# Binder edits at the helical surface of a Mutator family transposase

The binder covers a largely hydrophobic surface of a Mutator family transposase from the Bacteroidota/Chlorobiota group, running from the target's first helix across an adjoining loop to helices later in the chain. The starting design is a 63-residue minibinder with two helices.

Target sequence: MTKKEQTEFEKKVLEQFMSGKNLFGEGGAFAPMLKNVIEKALEAEMDGHLDEGERAKGNKRNGKGKKTLKSGFGTFDIDTPQDRQSSFEPELVKKRQTILADNLSEKIIGLYGLGMSYRDISSHLSIYS

Starting binder: MRRERLFLAEVRAPLRRFLAAPEALESPGDDADEAFARFIATLRPIQRLQRRFRRYRRRLRRQ

Predicted complex (target, then binder):
């Protein structure tokens, strides 16, 4: 991120702060970053789900669904990967786990705290498939 | 409007701390863990500050 881009982002955060807009909800300055992290983690889970055995059965990606997350930070939509056989069950954002979005952040932090990179998190989550 | 300046001053430090962190969330590498941990850790104080600011503004509007 360039210095100019950092200055514009800071300006946006301060403007939204003063106006009372939720910084983490729809349209908030921080929402795209949180959305991106969760979506990348879900794509990594799908990569791990679609292992050699699944692909031998003819399974593969089949578009994206949408899910609304409610968290202590706010409400925002994410794109969730889908597979042809509808057998993918993401661990990161289960339907009943949306109330635990704060716990979701702690799960991701916990994995990072074990010394894992973002890509290593992806590989770790694939172990559960 | 002096209290508004205090809220802005309080939010600048955690925001600058976030902006000084590596961009590891968008790039692979060892720094991703630290950048993500700091990303999450800096968000809660900012959220709390804005909640306090909103309460302050609501009290002013009621007068």
């Amino acid at each position: 991120m360039t210095k100019k881009e950092q200055t514009e982002f800071e300006k946006k955060v301060l403007e939204q702060f003063m106006s009372g807009k939720n910084l983490f909800g729809e349209g908030g300055a921080f929402a795209p970053m949180l959305k991106n992290v969760i979506e990348k983690a879900l794509e990594a889970e799908m990569d791990g789900h679609l292992d050699e055995g699944e692909r031998a059965k003819g399974n593969k990606r089949n578009g994206k669904g949408k899910k609304t997350l409610k968290s202590g930070f706010g409400t925002f939509d994410i794109d969730t990967p889908q597979d042809r056989q509808s057998s993918f069950e993401p661990e990161l954002v289960k339907k009943r786990q949306t109330i635990l979005a704060d716990n979701l952040s702690e799960k991701i932090i916990g994995l990072y705290g074990l010394g894992m990179s973002y890509r290593d998190i992806s590989s770790h989550l694939s172990i559960y498939s | 409007m002096r209290r508004e300046r205090l809220f802005l001053a309080e939010v600048r430090a955690p925001l600058r701390r976030f902006l000084a962190a590596p961009e590891a969330l968008e790039s692979p590498g060892d720094d991703a863990d630290e950048a993500f941990a700091r990303f999450i850790a800096t968000l809660r104080p900012i959220q709390r500050l804005q909640r306090r600011f909103r309460r302050y503004r609501r009290r002013l509007r009621r007068q």

All structures and outcomes here are computed, and none has been confirmed by experiment. Each step edits the current lead, initially the starting design. Residues belong to the binder unless assigned to the target.

## Step 1: L15R/E23V/D33Y/F36V

L15 lies against target E10 and V13, and F36 against target I108 and I109. D33 grazes target Y112 and Y118, while loop residue E23 has no steady partner. In the presence of these edits, predicted binding appears greatly diminished, and the lead stands. The variant has no reliable pose; losing hydrophobic surface on both helices may be responsible.

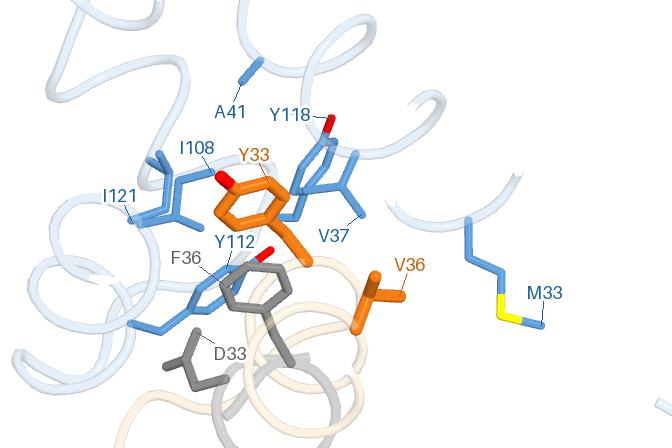
D33Y/F36V overlaid on the lead's pose near target I108, Y112 and Y118, with old side chains gray, new ones orange and target residues blue. Each close-up shows one of several predicted models, with close polar atoms joined by dashes; the text goes by what most predictions agree on, which may be fewer bonds.

## Step 2: F39M/Q50R

F39 rests on target M33. Q50 contacts target F17 and L23 and hydrogen-bonds to the backbone of target Q16, F17 and K21. Under F39M/Q50R, the modelled interface becomes much weaker, so both edits are dropped. Placement is uncertain, but arginine may be too long for a site where an amide meets the backbone.

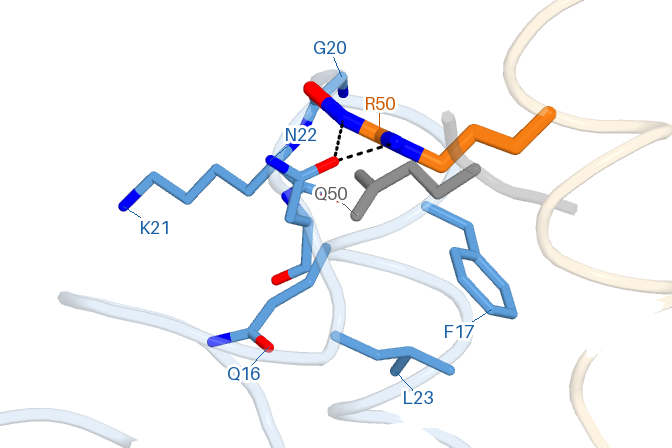
Q50R beside target Q16, F17, K21 and L23.

## Step 3: L15Q/F53W

L15 touches target E10 and V13, and F53 covers target F17 and M18. If you make L15Q/F53W, predicted binding falls sharply, and the lead is unchanged. No convincing complex emerges. Glutamine's polarity or tryptophan's bulk could be at fault.

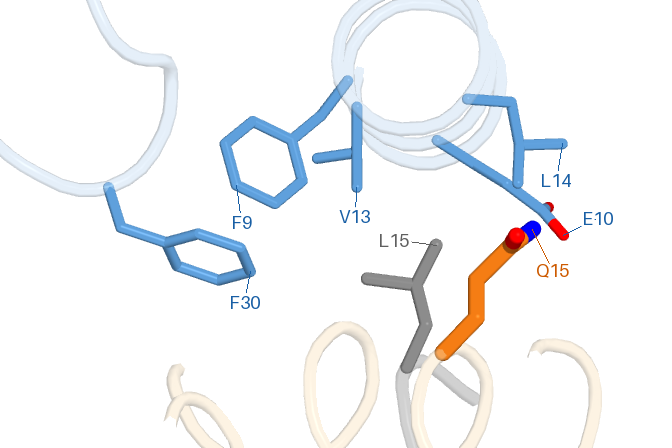
L15Q overlaid on the lead's pose near target E10 and V13.

## Step 4: P28Q/A32Q/F36M/I40H

Loop residue P28 has no stable contact. On the second helix, A32 meets target Y118, F36 target I108 and I109, and I40 target S105. This variant is predicted to engage the target less strongly than the lead and is discarded. Its pose is unresolved, though adding polar groups to this nonpolar helix face is plausibly costly.

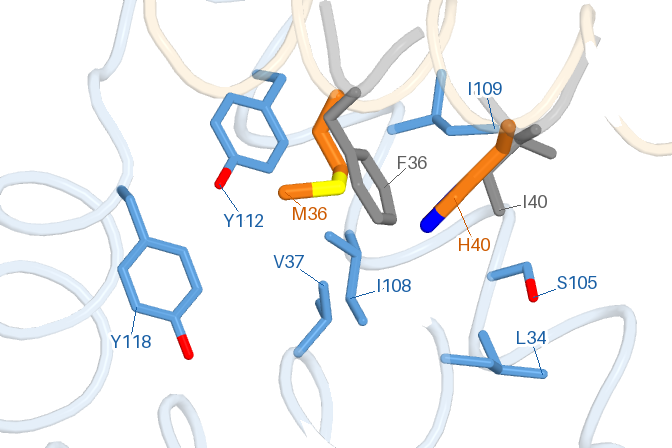
F36M/I40H overlaid on the lead's pose near target S105, I108 and I109.

## Step 5: L15Q/R57N

L15 sits against target E10 and V13, and R57 hydrogen-bonds to the backbone of target M18. The variant's predicted affinity is seemingly far lower than the lead's, and it is set aside with no dependable pose. L15Q has now fared badly with different partners, suggesting a need for a hydrophobic side chain, although it is never tested alone.

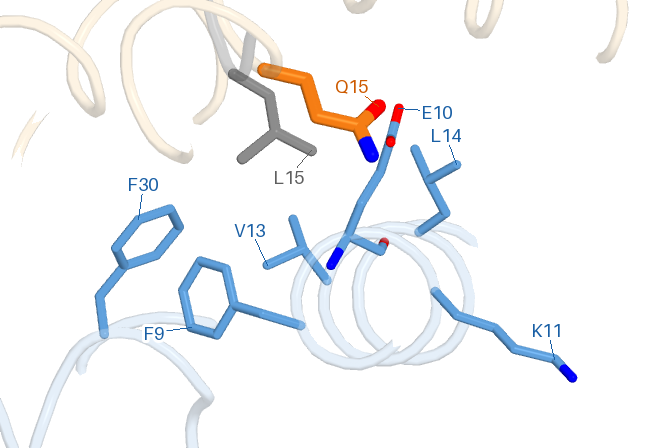
L15Q overlaid on the lead's pose near target F9, E10 and V13.

## Step 6: L15I/D33F/Q47G/Q50L

L15 contacts target E10 and V13, and D33 brushes target Y112 and Y118. Q47 lies against target F24 and F73, Q50 against target F17 and L23, and both hydrogen-bond to the target backbone. With these edits present, computed binding appears severely reduced, and none is kept. The complex is ill defined, perhaps because glycine and leucine cannot supply the glutamines' side-chain hydrogen bonds.

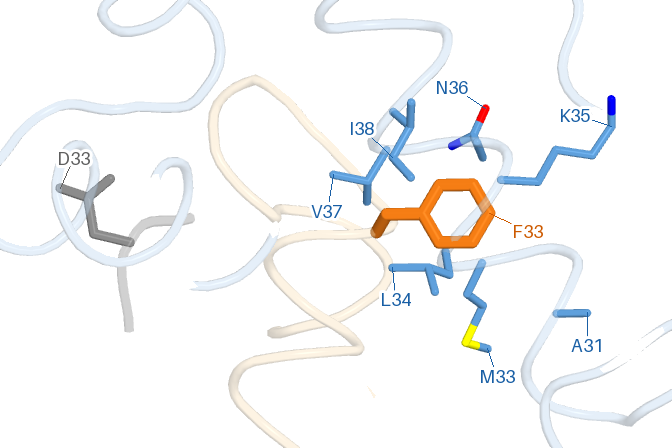
D33F overlaid on the lead's pose near target M33, L34 and V37.

## Step 7: G29M/D33E

G29, in the loop, has no regular partner, and D33 only skims target Y112 and Y118. Under G29M/D33E, the predicted interface is about as strong as before, so the lead stays. The pose shifts: M29 reaches target A41, E33 makes no steady contact, I40 trades target S105 for F73, and F36 loses target I108. Gains and losses may roughly cancel.

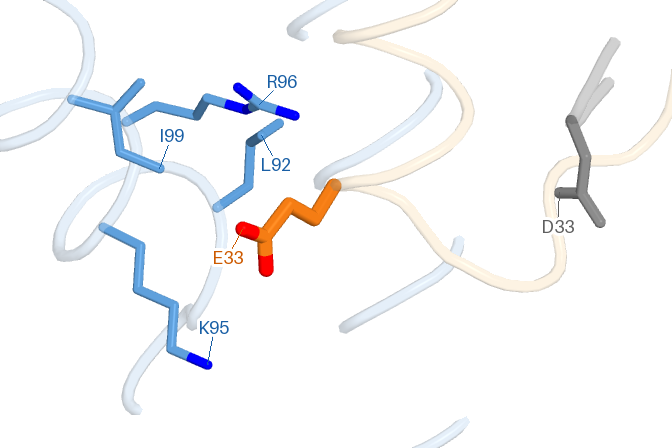
D33E near target L92, K95 and I99, with the old binder overlaid on the new pose.

## Step 8: D33I/L43V

D33 lies at the fringe of target Y112 and Y118, whereas L43 nestles among target F24, F30 and F73. If you make D33I/L43V, expected binding drops steeply, and the pair is rejected. The binder cannot be placed with confidence. Valine may be too short to fill the aromatic cluster, and its branching is less suited to a helix.

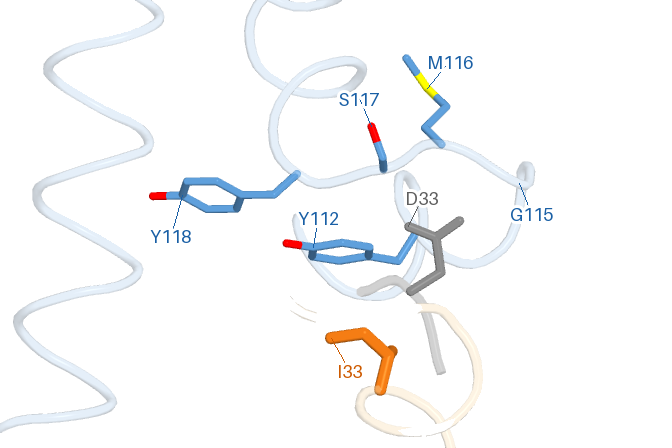
D33I overlaid on the lead's pose near target Y112 and Y118.

## Step 9: F36Y/I46L

F36 leans on target I108 and I109, and I46 on target F30. The variant is modelled to engage the target far less strongly than the lead, which is retained. Without a trustworthy pose, neither the added hydroxyl nor the altered branching can be singled out, but seemingly conservative edits can evidently be costly.

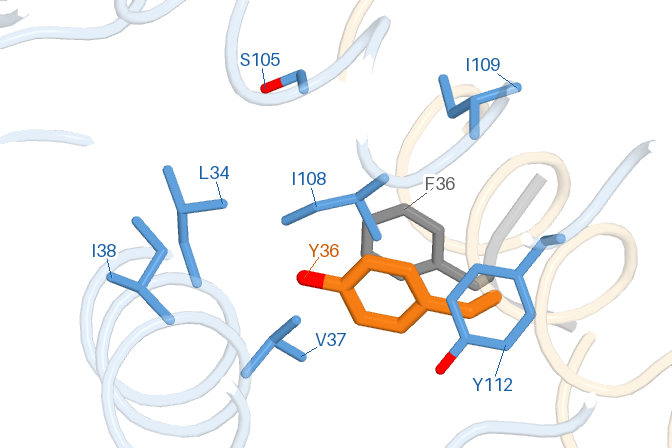
F36Y overlaid on the lead's pose near target I108 and I109.

## Step 10: E26R/L49H

E26 is a loop residue without a lasting contact, and L49 touches target F17. Predicted affinity seems lower than the lead's, and the edits are dropped. The binding mode is uncertain; polar histidine may cover the target's ring less well than leucine does.

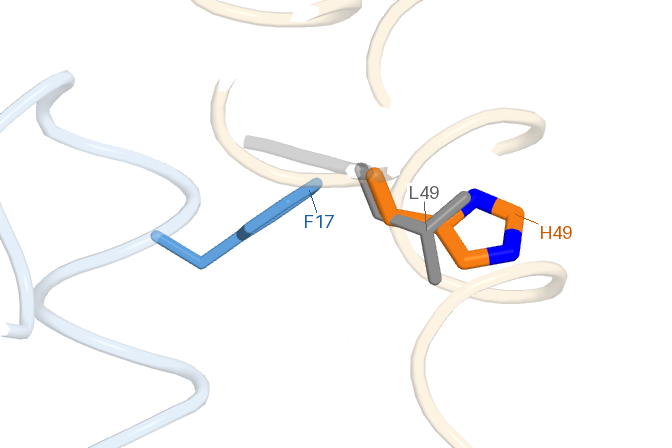
L49H beside target F17.

## Step 11: R12Y/E26A

R12 forms a salt bridge with target E10, while E26 has no steady partner. In the presence of R12Y/E26A, modelled binding appears diminished, and the lead holds. No clear pose results. Tyrosine cannot replace the charge pairing, which may account for the loss.

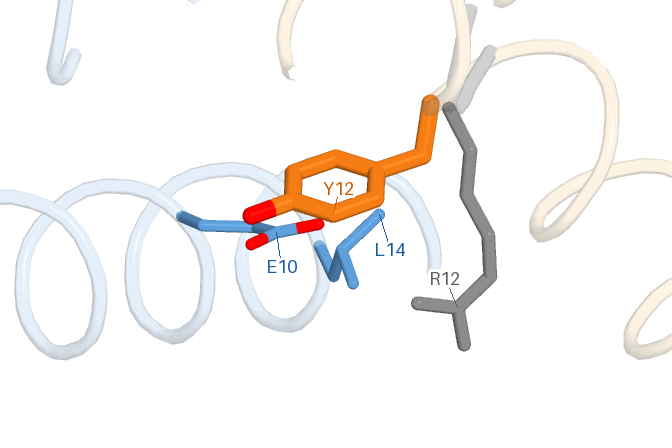
R12Y overlaid on the lead's pose near target E10 and L14.

## Step 12: E4Q/L19Q/E23M/D33L

E4 touches target M18, and L19 target Q6 and F9. E23 makes no consistent contact, and D33 grazes target Y112 and Y118. Under these edits, the computed interface becomes far weaker, and the variant is discarded. Its placement is unreliable, but a polar replacement for L19 beside target F9 is one possible cause.

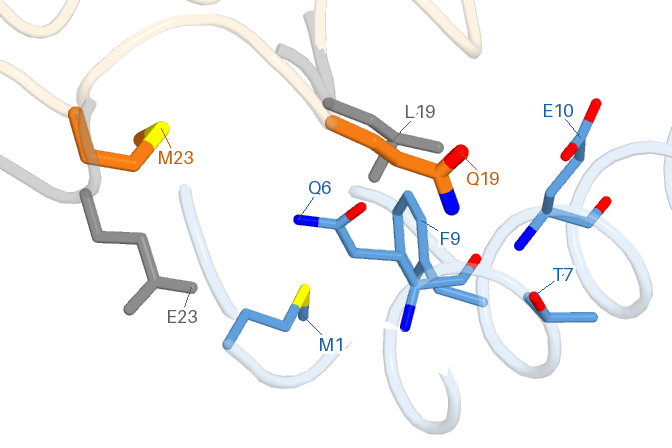
L19Q/E23M overlaid on the lead's pose near target M1, Q6 and F9.

## Step 13: F7V/I46V

F7 rests against target F17, and I46 against target F30. If you make F7V/I46V, predicted binding goes down markedly, so neither edit advances. The complex is poorly determined. Both edits shrink side chains facing aromatic rings and probably leave those rings less well covered.

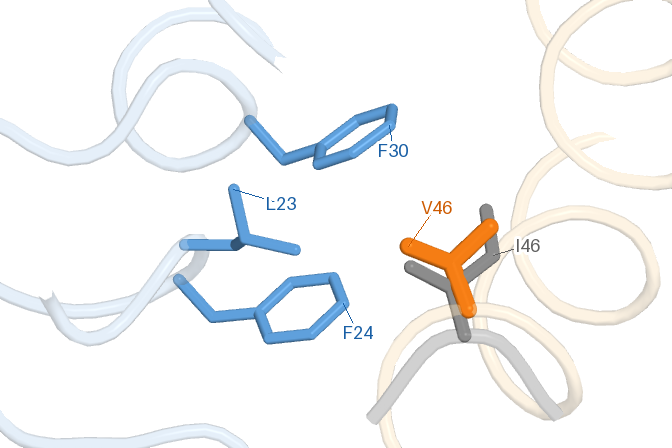
I46V overlaid on the lead's pose near target F24 and F30.

## Step 14: F36L/F53Y

F36 contacts target I108 and I109, and F53 target F17 and M18. The F36L/F53Y variant is predicted to engage the target more strongly and becomes the current lead. Y53 keeps the same partners, but the pose shifts and L36 now meets target I38 and L92. A32 gains target A41, I40 loses target S105, and D33 touches target K95 while nearing the like charge of target E45.

Leucine's shape may suit this new hydrophobic site. Valine, methionine and tyrosine at position 36 all appeared in poorer variants, but always with other edits, and F36L cannot be separated from F53Y.

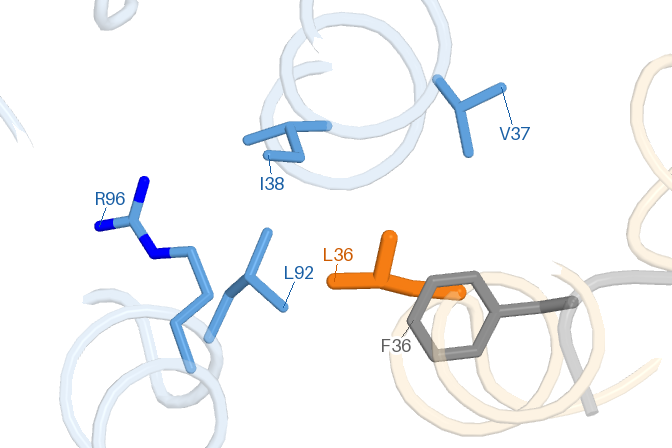
F36L near target V37, I38 and L92, with the old binder overlaid on the new pose.

## Step 15: V11I/A13R/A41E/Q50N

V11 touches target F17, A41 touches target I109, and A13 has no stable partner. Q50 lies against target F17 and L23 and hydrogen-bonds to the backbone of target Q16, F17 and K21. Predicted affinity is seemingly higher than the lead's, and all four edits are carried forward.

I11 retains target F17, while R13 and E41 make no steady contact. N50 keeps its nonpolar contacts and bonds to the backbone of target K21 and L23. L15, I46 and Y53 gain target L14, F24 and G20, respectively, though R44 loses target F73 and I109. Unlike arginine or leucine, asparagine preserves the amide, and its shortness may draw the helix closer; its own contribution is not isolated.

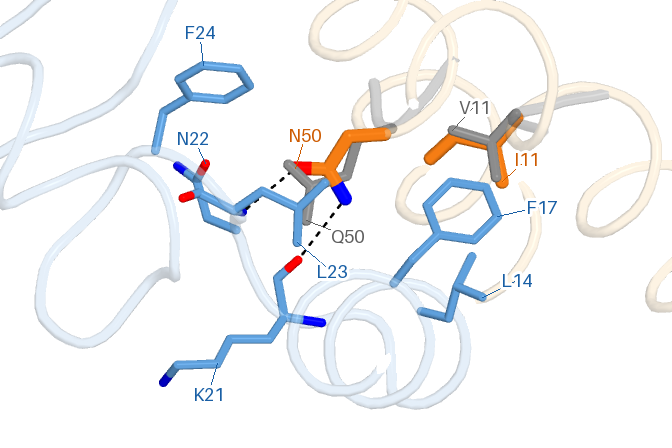
Q50N/V11I near target F17, K21 and L23, with the old binder overlaid on the new pose.

## Step 16: L8I/P14L

L8 contacts target M18, and P14, within the first helix, has no regular target contact. With L8I/P14L, computed binding appears enhanced, making this the current lead. I8 keeps target M18, and the new leucine finds no steady partner. R12 gains target L14, L36 target I99, and I40 target L100, while E4, L15 and F18 lose target M18, L14 and F9, respectively. The contacts give no clear explanation; removing a proline may steady the helix.

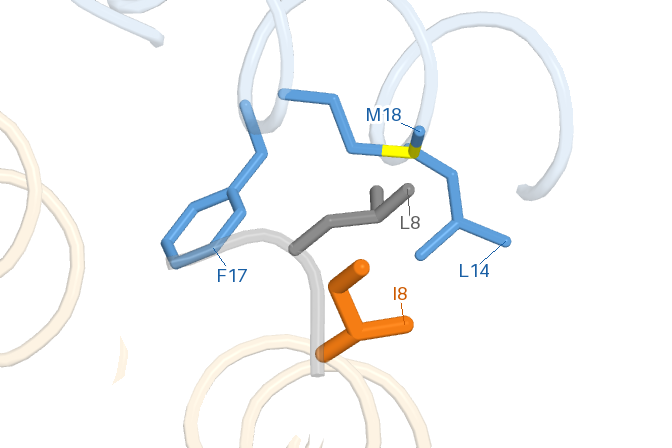
L8I beside target L14, F17 and M18.

## Step 17: R44I/P45A

In the current lead, R44 lies against target F73 and hydrogen-bonds to target S105 and the backbone of target A101. P45 has no lasting contact. Under R44I/P45A, the predicted interface becomes weaker, and the lead is kept. Neither new residue holds a target contact. As the pose shifts, F18 and L43 gain target F9 and M33, but A32 and L36 lose target A41 and L92. Arginine's reach and hydrogen bonds probably outweigh any benefit from removing this proline.

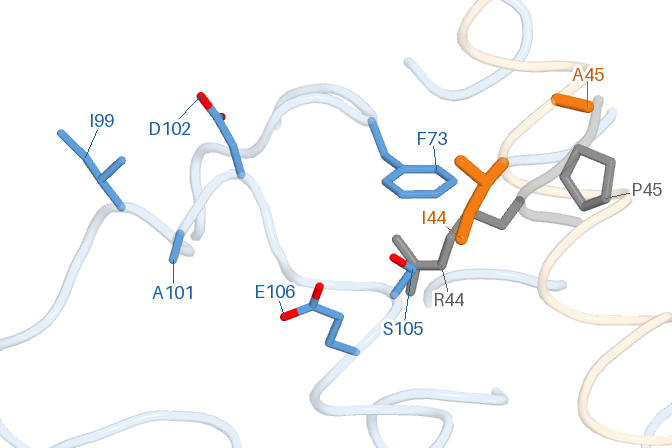
R44I/P45A near target F73, A101 and S105.

## Step 18: F18I/L19K/E41D/L43M

F18 contacts target F30 and M33, L19 target Q6 and F9, and L43 target F24, F30 and L34. E41 now hydrogen-bonds to target S105 and touches target I109. If you make these edits, modelled binding goes down, and they are rejected. I18 loses target M33, M43 loses target L34, and the shorter D41 has no steady partner. K19 exchanges its contacts for a salt bridge with target E10, which apparently cannot offset the lost packing.

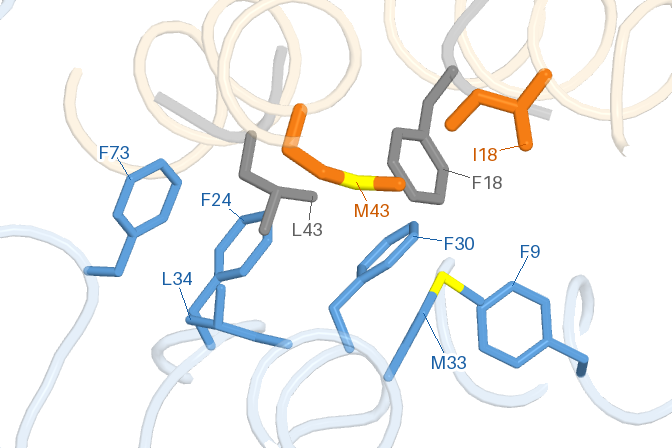
L43M/F18I among target F24, F30, M33 and L34.

## Step 19: R12L/R16H/Q47Y/R57E

R12 touches target L14, and R16 grazes target E10. Q47 contacts target F24 and F73 and hydrogen-bonds to the backbone of target G72, while R57 bonds to that of target M18 and S19. The variant is predicted to engage the target much less strongly than the lead and is discarded.

The pose shifts, L12 loses contact, and H16 and E57 only skim the target. Y47 retains the aromatic partners but not the hydrogen bond, and R51 also loses its bond to target G72. The lost backbone bonds are a likely cause; glutamate cannot donate to carbonyls as arginine does.

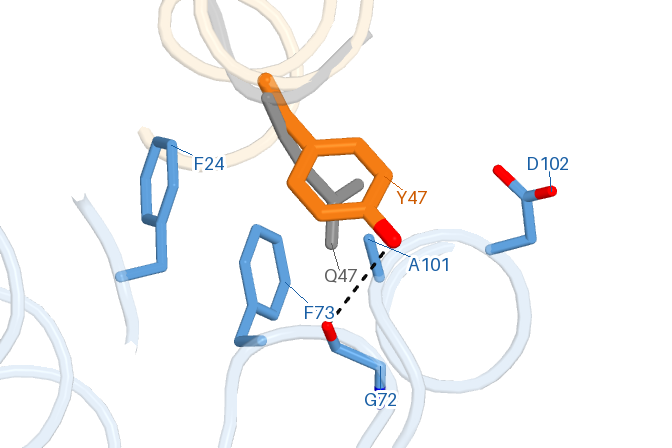
Q47Y near target F24, G72 and F73.

## The best design and what the target favors

The best design comes from step 16 and carries L8I/V11I/A13R/P14L/F36L/A41E/Q50N/F53Y. It is predicted to bind far better than the start, with a confidently modelled interface.

Final binder: MRRERLFIAEIRRLLRRFLAAPEALESPGDDADEALARFIETLRPIQRLNRRYRRYRRRLRRQ

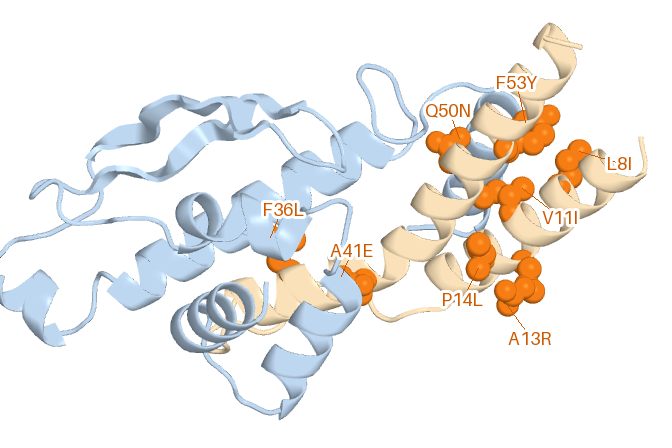
The final complex, with the target pale blue, the binder pale orange and side chains that differ from the start as orange spheres.

The predictions favor a broad hydrophobic face, although every step combines edits and individual preferences remain inferences. F7, I8, I11, L49 and Y53 cover target F17 and M18, while L15 and L19 cover target F9. F18, F39, L43 and I46 fill the region around target F24, F30 and M33. Leucine at position 36 suits the site formed by target V37, I38, L92 and I99.

Along the target's loops, the predictions favor hydrogen-bond donors of suitable length: amides at positions 47 and 50, and arginines at 44, 51, 54 and 57, all reaching the target backbone. They disfavor shrinking the hydrophobic side chains that face target aromatic rings, making them polar, or giving up those backbone hydrogen bonds.